The target is the type IV pilus assembly protein PilZ from Rhodocyclales, possibly a single domain of it, and the binder is a nanobody.

Target sequence: MRLQTEEDDDVGTDGADQEGTAAEPRAAKGFSFDDMRLGVGDRLQVECPVATGGHRSFVRVVGYMQDTSLIVTTPTAGGKRIGLVEGDLLVVRVFSRQSAFAFRAHVLRVCRLPFEYLHLSFPTLIQGSIIRKATRVRTQLPADTGPEAAGAETVPGVLLNMSATGVLLHTKTALGDKGAAVVLRFTLKLHDVDNELTVVAEIRNVEQAIDADGIEYYYGLDFRDNVPRTRMLIRSFVYQTIIEQPRHVI

Starting nanobody: QVQLVESGGGMVQPGGSLRLSCAASGFNFSFFPMSWVRRAPGKGPEWVSTIGSNGGSTYYADSVKGRFTISRDNAKNTLYLQMNSLKPEDTALYYCARAVIIIGDDFEYDYWGQGTQVTVSS

Modelled complex:
């Protein structure tokens, strides 16, 4: 029952094209198969042809032979096998902690014994996004915040977006200037489990806006080094949002 | 330079009392939940008690409930543990810890003190 996990996600990377000069053509290549770091048992999302119902289903990697085939379990919808035939074109999406990839593959063989699996064409053109430049997601997370200095009072704020490395914080109270440290306390809900975090962040920039209700402050914050678990929880939240709420990806 | 310095440990007879203190500096103490964690000889760390950042919420391990009281004075940047009705099994090195993650009754800490020894023996 539990996780009916049909997930919509956009891989927002096109390969760079040559524009104008010949010296630029090699500046942007697609990703290699090895960049995806696929192993046996990994989950992939496949989007099946419209003629089969257009289902998006998870499958598992069974194996691969370089430049020959990628072997996956046969996708199902509602517990029933999706009727794929040789030549059908699938869109395959791969999600990892720091990356999202997509490629097209056609069905080479439909196999039924000893279990249902497919040979897919080995991907040669892989679009992807590596979160070295942290992907941001829109949020509306209430937070308690204030300067890191001892004795400072807690004030309310709202986290308006989040990445693995930082947040956009909205307050009605001035917290300080670029370079100042602030503390944030907020809760991330991950698979129905609440994770309360207290983190220190540094102000990278501040913008002010004046509206009918007064001065509003918008702080771009970078998280300071936190325990590894905090970094993992924040990344997990961003990844969960990318998968489950792709319209919130900025 | 976050610092947590425990004090108040010592030797006491069963049934006795001790009050531990933890002096905090280098950060905004009032923002952080704080815990006491103990380590008995030959054992792993055991959570003892946690207090919320404003002092309103307190939590205790079953083994100390009713005997120990956690408190904090945010004006003095100090965490306390009042330990009453001490038993030999309370013998341990007691650490003050700054909590940065709370998931139910599970906690994660980024800074620890050096610990203060509590010994309960007759």
């Amino acid at each position: 029952m539990r996780l009916q996990t049909e997930e919509d996600d956009d891989v927002g990377t096109d390969g760079a094209d040559q524009e104008g000069t010949a010296a630029e053509p090699r500046a942007a290549k697609g990703f290699s198969f090895d960049d995806m770091r696929l192993g046996v048992g990994d989950r992939l999302q496949v989007e099946c042809p419209v003629a089969t119902g257009g289902h998006r289903s998870f499958v598992r990697v069974v194996g691969y032979m370089q430049d020959t085939s990628l072997i996956v379990t046969t996708p199902t919808a509602g517990g029933k096998r999706i009727g794929l035939v040789e030549g059908d074109l699938l869109v395959v999406r791969v999600f990892s902690r720091q990356s999202a990839f997509a490629f097209r593959a056609h069905v080479l063989r439909v196999c039924r014994l000893p279990f249902e699996y497919l040979h897919l064409s080995f991907p040669t053109l892989i679009q992807g996004s590596i979160i070295r430049k942290a992907t941001r997601v829109r949020t509306q997370l209430p937070a308690d915040t204030g300067p890191e200095a001892a004795g400072a009072e807690t004030v309310p704020g709202v986290l308006l977006n989040m990445s693995a490395t930082g947040v956009l914080l909205h307050t009605k109270t001035a917290l300080g200037d670029k370079g100042a440290a602030v503390v944030l306390r907020f809760t991330l809900k991950l698979h129905d489990v609440d994770n309360e975090l207290t983190v220190v962040a540094e102000i990278r920039n501040v913008e002010q806006a004046i509206d009918a209700d007064g001065i509003e402050y918008y702080y771009g914050l970078d998280f300071r080094d936190n325990v590894p678990r905090t970094r993992m929880l924040i990344r997990s939240f961003v990844y969960q949002t990318i998968i489950e709420q792709p319209r919130h990806v900025i | 330079q976050v610092q947590l310095v425990e004090s108040g440990g010592g030797m006491v007879q069963p049934g006795g009392s001790l009050r531990l203190s933890c002096a905090a500096s280098g950060f905004n103490f009032s923002f952080f939940p704080m815990s006491w964690v103990r380590r008995a000889p030959g054992k792993g760390p055991e959570w003892v008690s946690t207090i919320g950042s404003n002092g309103g919420s307190t939590y205790y391990a079953d083994s100390v409930k009713g005997r120990f009281t956690i408190s904090r004075d945010n004006a003095k940047n100090t965490l306390y543990l009042q330990m009453n009705s001490l038993k030999p099994e309370d013998t341990a090195l007691y650490y003050c810890a700054r909590a940065v993650i709370i998931i139910g009754d599970d906690f994660e800490y980024d800074y620890w003190g050096q610990g203060t020894q509590v010994t309960v023996s007759s």

The site includes target strands around T145, V183 and N195 to T198, a loop spanning E148 to T154, and a helix bearing R229 and L233. The nanobody's CDR1 meets the loop and neighbouring strands, while CDR3 pairs with a strand and reaches the helix. Numbering is sequential along each chain and follows no antibody scheme.

All structures and binding effects here are model predictions, not experimental findings. Each trial makes substitutions in the best nanobody so far, called the baseline.

Q: What follows from V to H at position 100 and I to V at position 103?

A: Predicted affinity is much lower. In the baseline, V100 forms a backbone hydrogen bond with target T198 and rests against target V227, while I103 touches target N195. The variant cannot be placed reliably, but polar histidine may suit the hydrophobic V227 contact poorly.

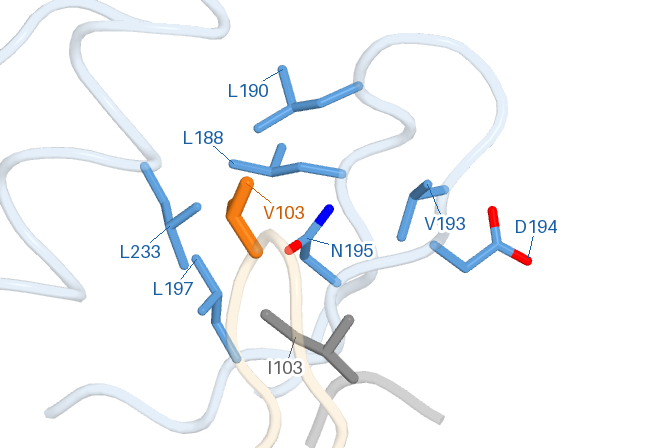
I to V at position 103, with the old side chain gray, the new one orange and target residues, including N195, blue. Dashes in these pictures mark polar contacts in a single prediction; the text follows the consensus of the predictions, so the two can differ.

Q: How about V to I at position 100 with I to L at position 103?

A: The pair is predicted to be strongly deleterious. Both substitutions keep hydrophobic side chains, yet no dependable binding mode emerges. Shape may therefore matter near target V227 or N195, though either substitution could be responsible.

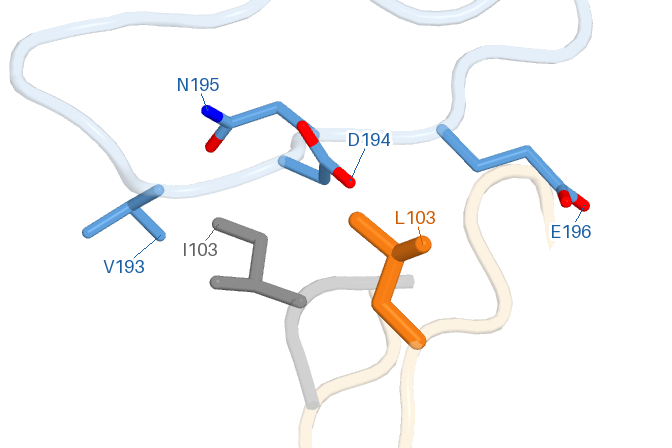
I to L at position 103, beside target V193 to E196.

Q: What is the effect of N to W at position 28 and I to Q at position 101?

A: The variant is far inferior by the score. Binder N28 hydrogen bonds to the target loop's backbone, and I101 nestles among target L197, R229, T230 and L233. The new arrangement is uncertain, but tryptophan probably cannot reproduce those bonds, and glutamine brings a polar group to a partly hydrophobic patch.

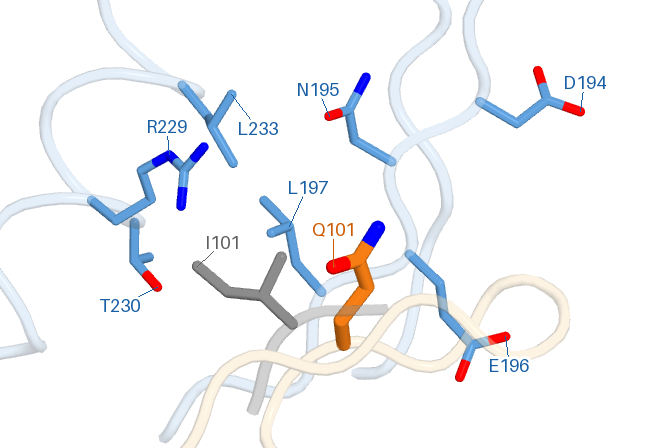
I to Q at position 101, with target L197, R229, T230 and L233.

Q: How does N to Y at position 28 fare with V to T at position 100?

A: This is predicted to be very damaging, and its geometry is unresolved. Tyrosine may be too bulky for the target loop around E148. Threonine keeps valine's branched shape but would offer target V227 less hydrophobic surface.

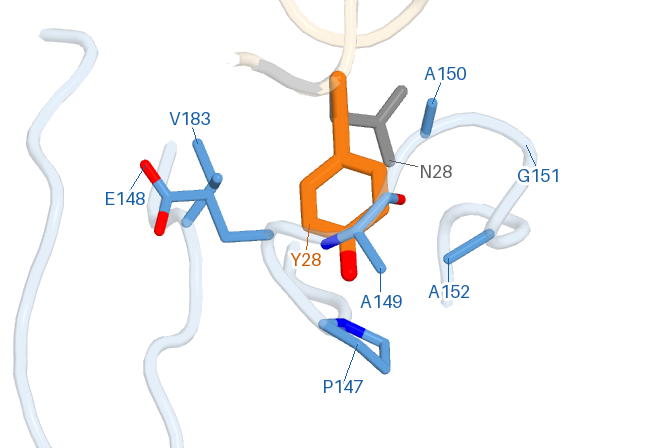
N to Y at position 28, beside target P147 to A152.

Q: What happens with F to Y at position 31 and P to Q at position 33?

A: Predicted affinity is sharply lower. Binder F31 lies against target T145, G146, T154 and V183, whereas P33 only grazes the target. Without a trustworthy structure, possible explanations are that the added hydroxyl fits poorly or that losing proline loosens CDR1.

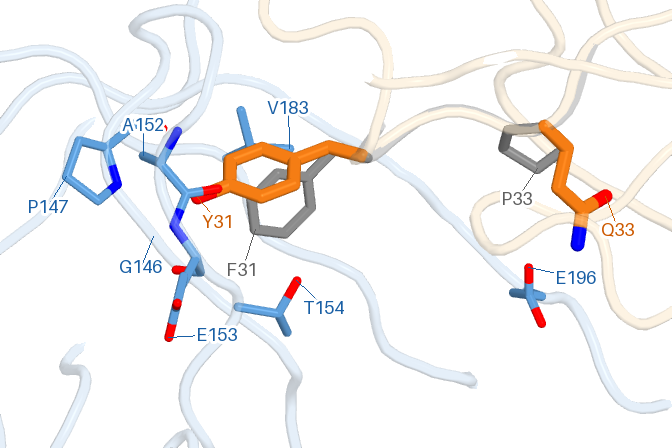
F to Y at position 31 and P to Q at position 33, with target T154, V183 and E196.

Q: What comes of S to T at position 57 and I to T at position 103?

A: The pair is predicted to be beneficial, and both substitutions enter the baseline. Binder T103 keeps the contact with target N195 and adds a hydrogen bond to it, plausibly because a hydroxyl complements that polar residue. Position 57 has no lasting target contact before or after, but its contribution cannot be separated.

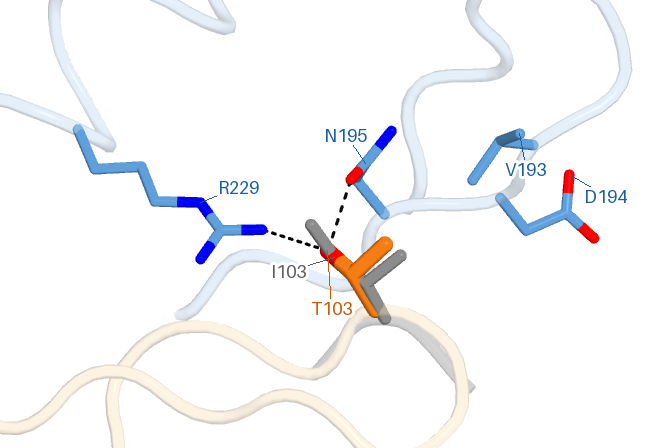
I to T at position 103, with target V193, D194, N195 and R229.

Q: How does the design respond to F to Y at position 32 and I to W at position 102?

A: It is far inferior by the score. Binder F32 sits on target V183 and T198, and I102 pairs its backbone with target E196. Larger side chains may crowd these contacts, although the variant's placement is too uncertain to tell.

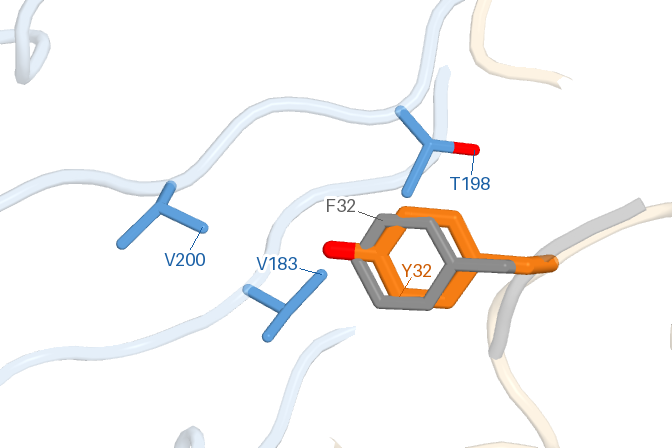
F to Y at position 32, with target V183, T198 and V200.

Q: What about V to H at position 100 with D to E at position 106?

A: Predicted affinity is far lower, with no settled binding mode. Baseline D106 forms a salt bridge with target R229, and glutamate keeps that charge at a longer reach. Histidine may again be awkward beside target V227, but this trial does not isolate it.

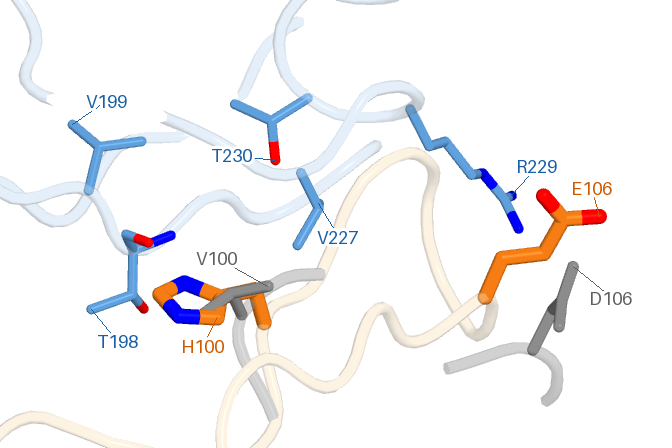
V to H at position 100 and D to E at position 106, with target T198, V227 and R229.

Q: What results from D to W at position 106 and Y to L at position 109?

A: The combination is predicted to be highly deleterious. Binder W106 only brushes target R229, giving up the salt bridge, and L109 loses tyrosine's faint contact with target V227. The nanobody also shifts on the target, perhaps because Y109 helps support CDR3.

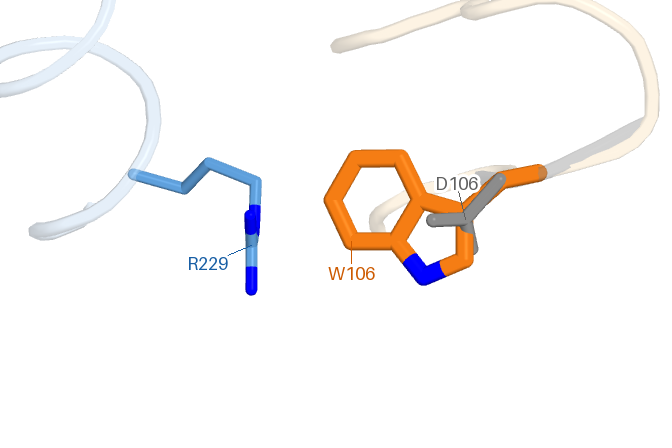
D to W at position 106, with target R229.

Q: How do N to L at position 28 and F to D at position 32 perform?

A: They are predicted to be severely damaging, and no reliable complex emerges. Leucine lacks the amide that lets binder N28 bond to the backbone of target A149 and A152. Aspartate would put a charge against hydrophobic target V183, which is probably costly.

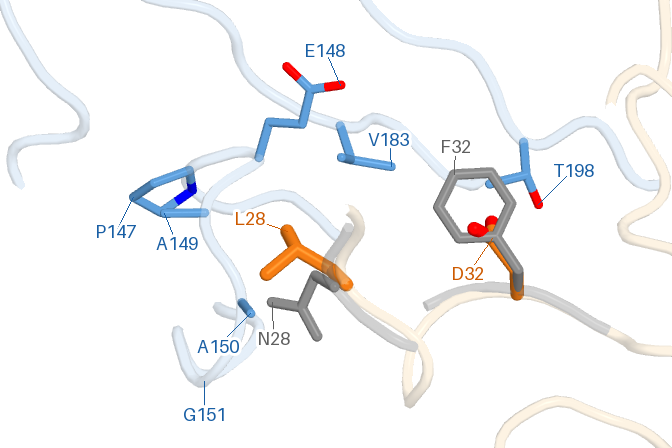
N to L at position 28 and F to D at position 32, with target E148, A149, V183 and T198.

Q: What do N to F at position 28 and F to E at position 31 do?

A: The variant is much inferior by the score. Its contacts are uncertain, but phenylalanine offers the target loop no side-chain hydrogen bonds, and glutamate may resist burial against target T145 and V183.

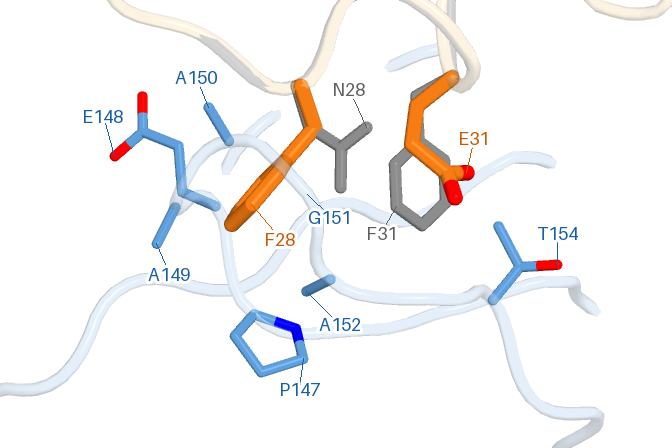
N to F at position 28 and F to E at position 31, with target P147 to A152 and T154.

Q: What follows from F to I at position 31 and D to W at position 106?

A: Predicted affinity is much higher, and both substitutions are carried forward. Binder I31 retains contact with target T145, T154 and V183, loses G146, and gains packing against D144 and R185, while its backbone still bonds to R185. Binder S53 now leans on R185 too, suggesting that a compact hydrophobic residue lets this region fit more closely.

Binder W106 scarcely reaches target R229, E108 loses its salt bridge to that residue, and N28 gives up some loop contacts. Since W106 also appears in a much poorer variant, I31 is the likelier source of the gain, though neither is tested alone.

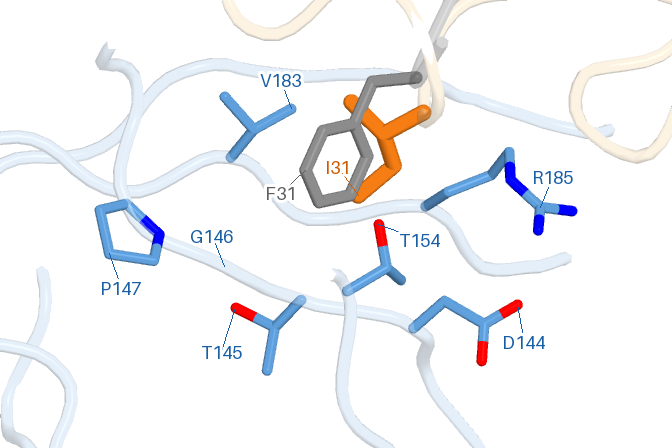
F to I at position 31, with target D144, T145, T154, V183 and R185.

Q: How about I to E at position 31 with S to Y at position 53?

A: This is predicted to be strongly deleterious. Binder I31 and S53 both lie against target R185 and hydrogen bond to it. Glutamate might seem a partner for that arginine, but no convincing complex appears. Lost hydrophobic contact or crowding by tyrosine could explain it.

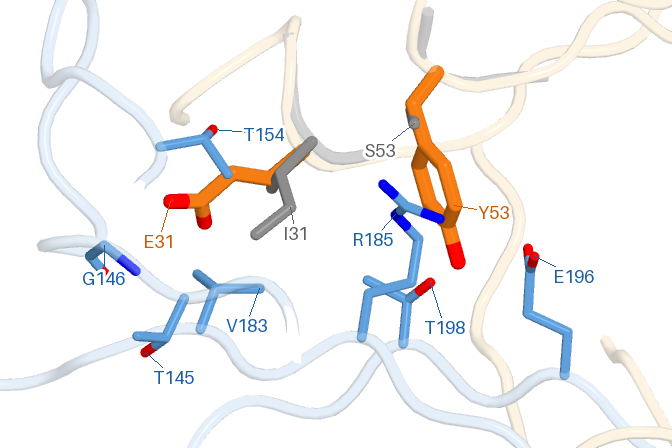
I to E at position 31 and S to Y at position 53, with target T154, V183 and R185.

Q: What is the effect of A to V at position 99 and W to K at position 106?

A: The pair is predicted to be advantageous and joins the baseline. Binder V99, like alanine, only skims target T198, and K106 has no persistent target contact. S53 and T103 even lose some packing against the target, so the contacts do not explain the gain.

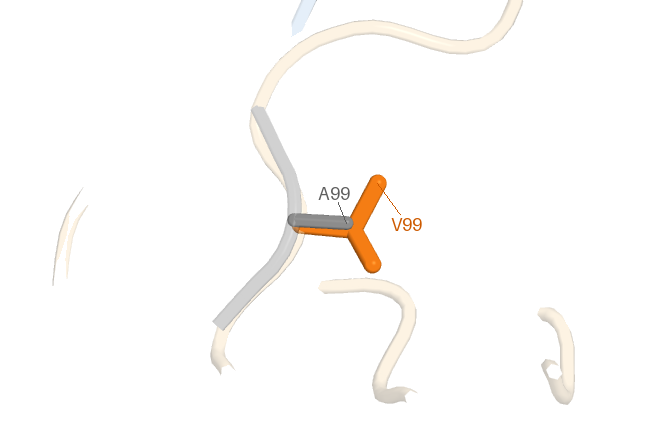
A to V at position 99, with no target residue near enough to draw.

Q: What happens with F to I at position 32 and P to G at position 33?

A: Predicted affinity is far lower, and the nanobody's placement is unclear. Isoleucine may not cover target V183 and T198 as the ring does, and glycine may leave CDR1 too flexible.

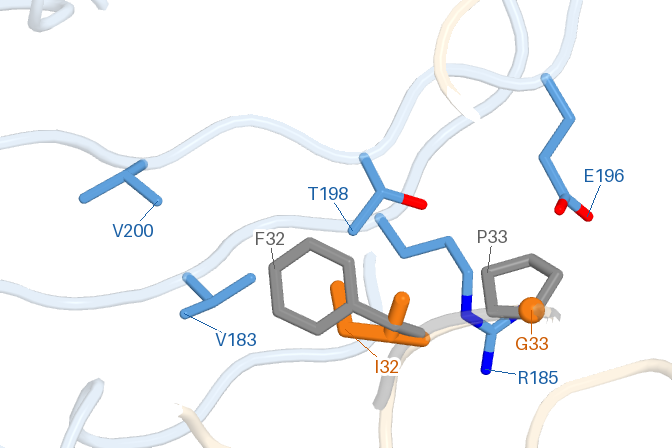
F to I at position 32 and P to G at position 33, with target V183, R185 and T198.

Q: How does I to E at position 31 fare with T to H at position 103?

A: It is far inferior by the score, without a dependable structure. Baseline T103 hydrogen bonds to target N195 and R229, an arrangement that bulkier histidine may not match. Glutamate again replaces a hydrophobic contact near target V183 with a charge.

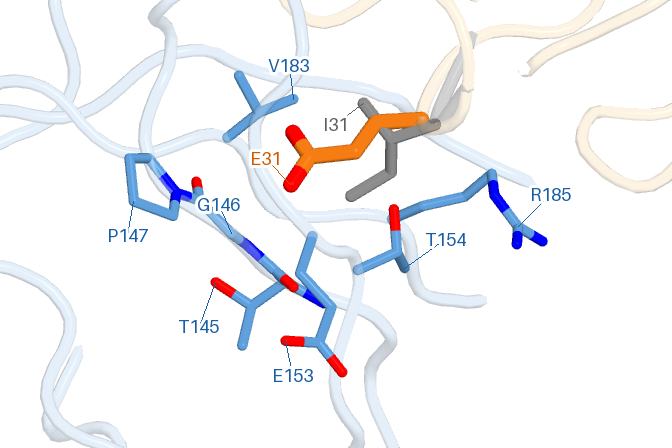
I to E at position 31, with target T145, T154, V183 and R185.

The best design carries I31, T57, V99, T103 and K106. It is far superior to the start by the score, and its interface is predicted with confidence.

Final nanobody: QVQLVESGGGMVQPGGSLRLSCAASGFNFSIFPMSWVRRAPGKGPEWVSTIGSNGGTTYYADSVKGRFTISRDNAKNTLYLQMNSLKPEDTALYYCARVVIITGDKFEYDYWGQGTQVTVSS

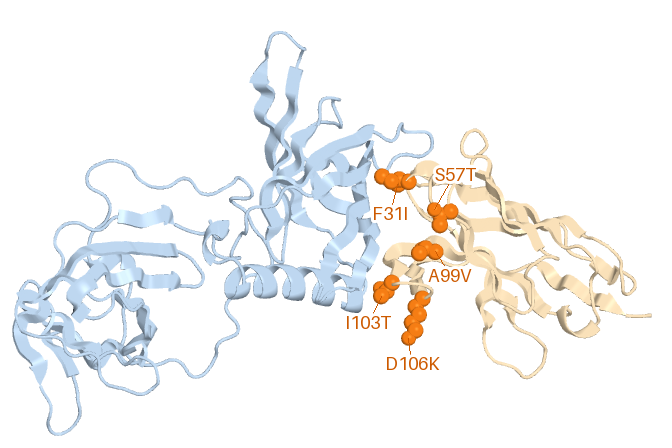
The final complex, with the target pale blue, the binder pale orange and side chains that differ from the start as orange spheres.

In CDR1, the predictions favor asparagine at position 28 for bonding to the target loop's backbone, a compact hydrophobic isoleucine at 31, and phenylalanine at 32 against target V183 and T198. In CDR2, they favor keeping a small serine at 53 beside target R185. In CDR3, they favor V100 and I102 pairing with the backbone of target T198 and E196, hydrophobic I101 against target L197 and L233, and a small polar threonine at 103 for target N195 and R229. A salt bridge from binder position 106 appears dispensable.

The predictions argue against hydrophobic or aromatic residues at position 28, acidic residues at 31 or 32, and replacing binder P33 or V100. Because every substitution comes paired with another, these preferences remain inferences.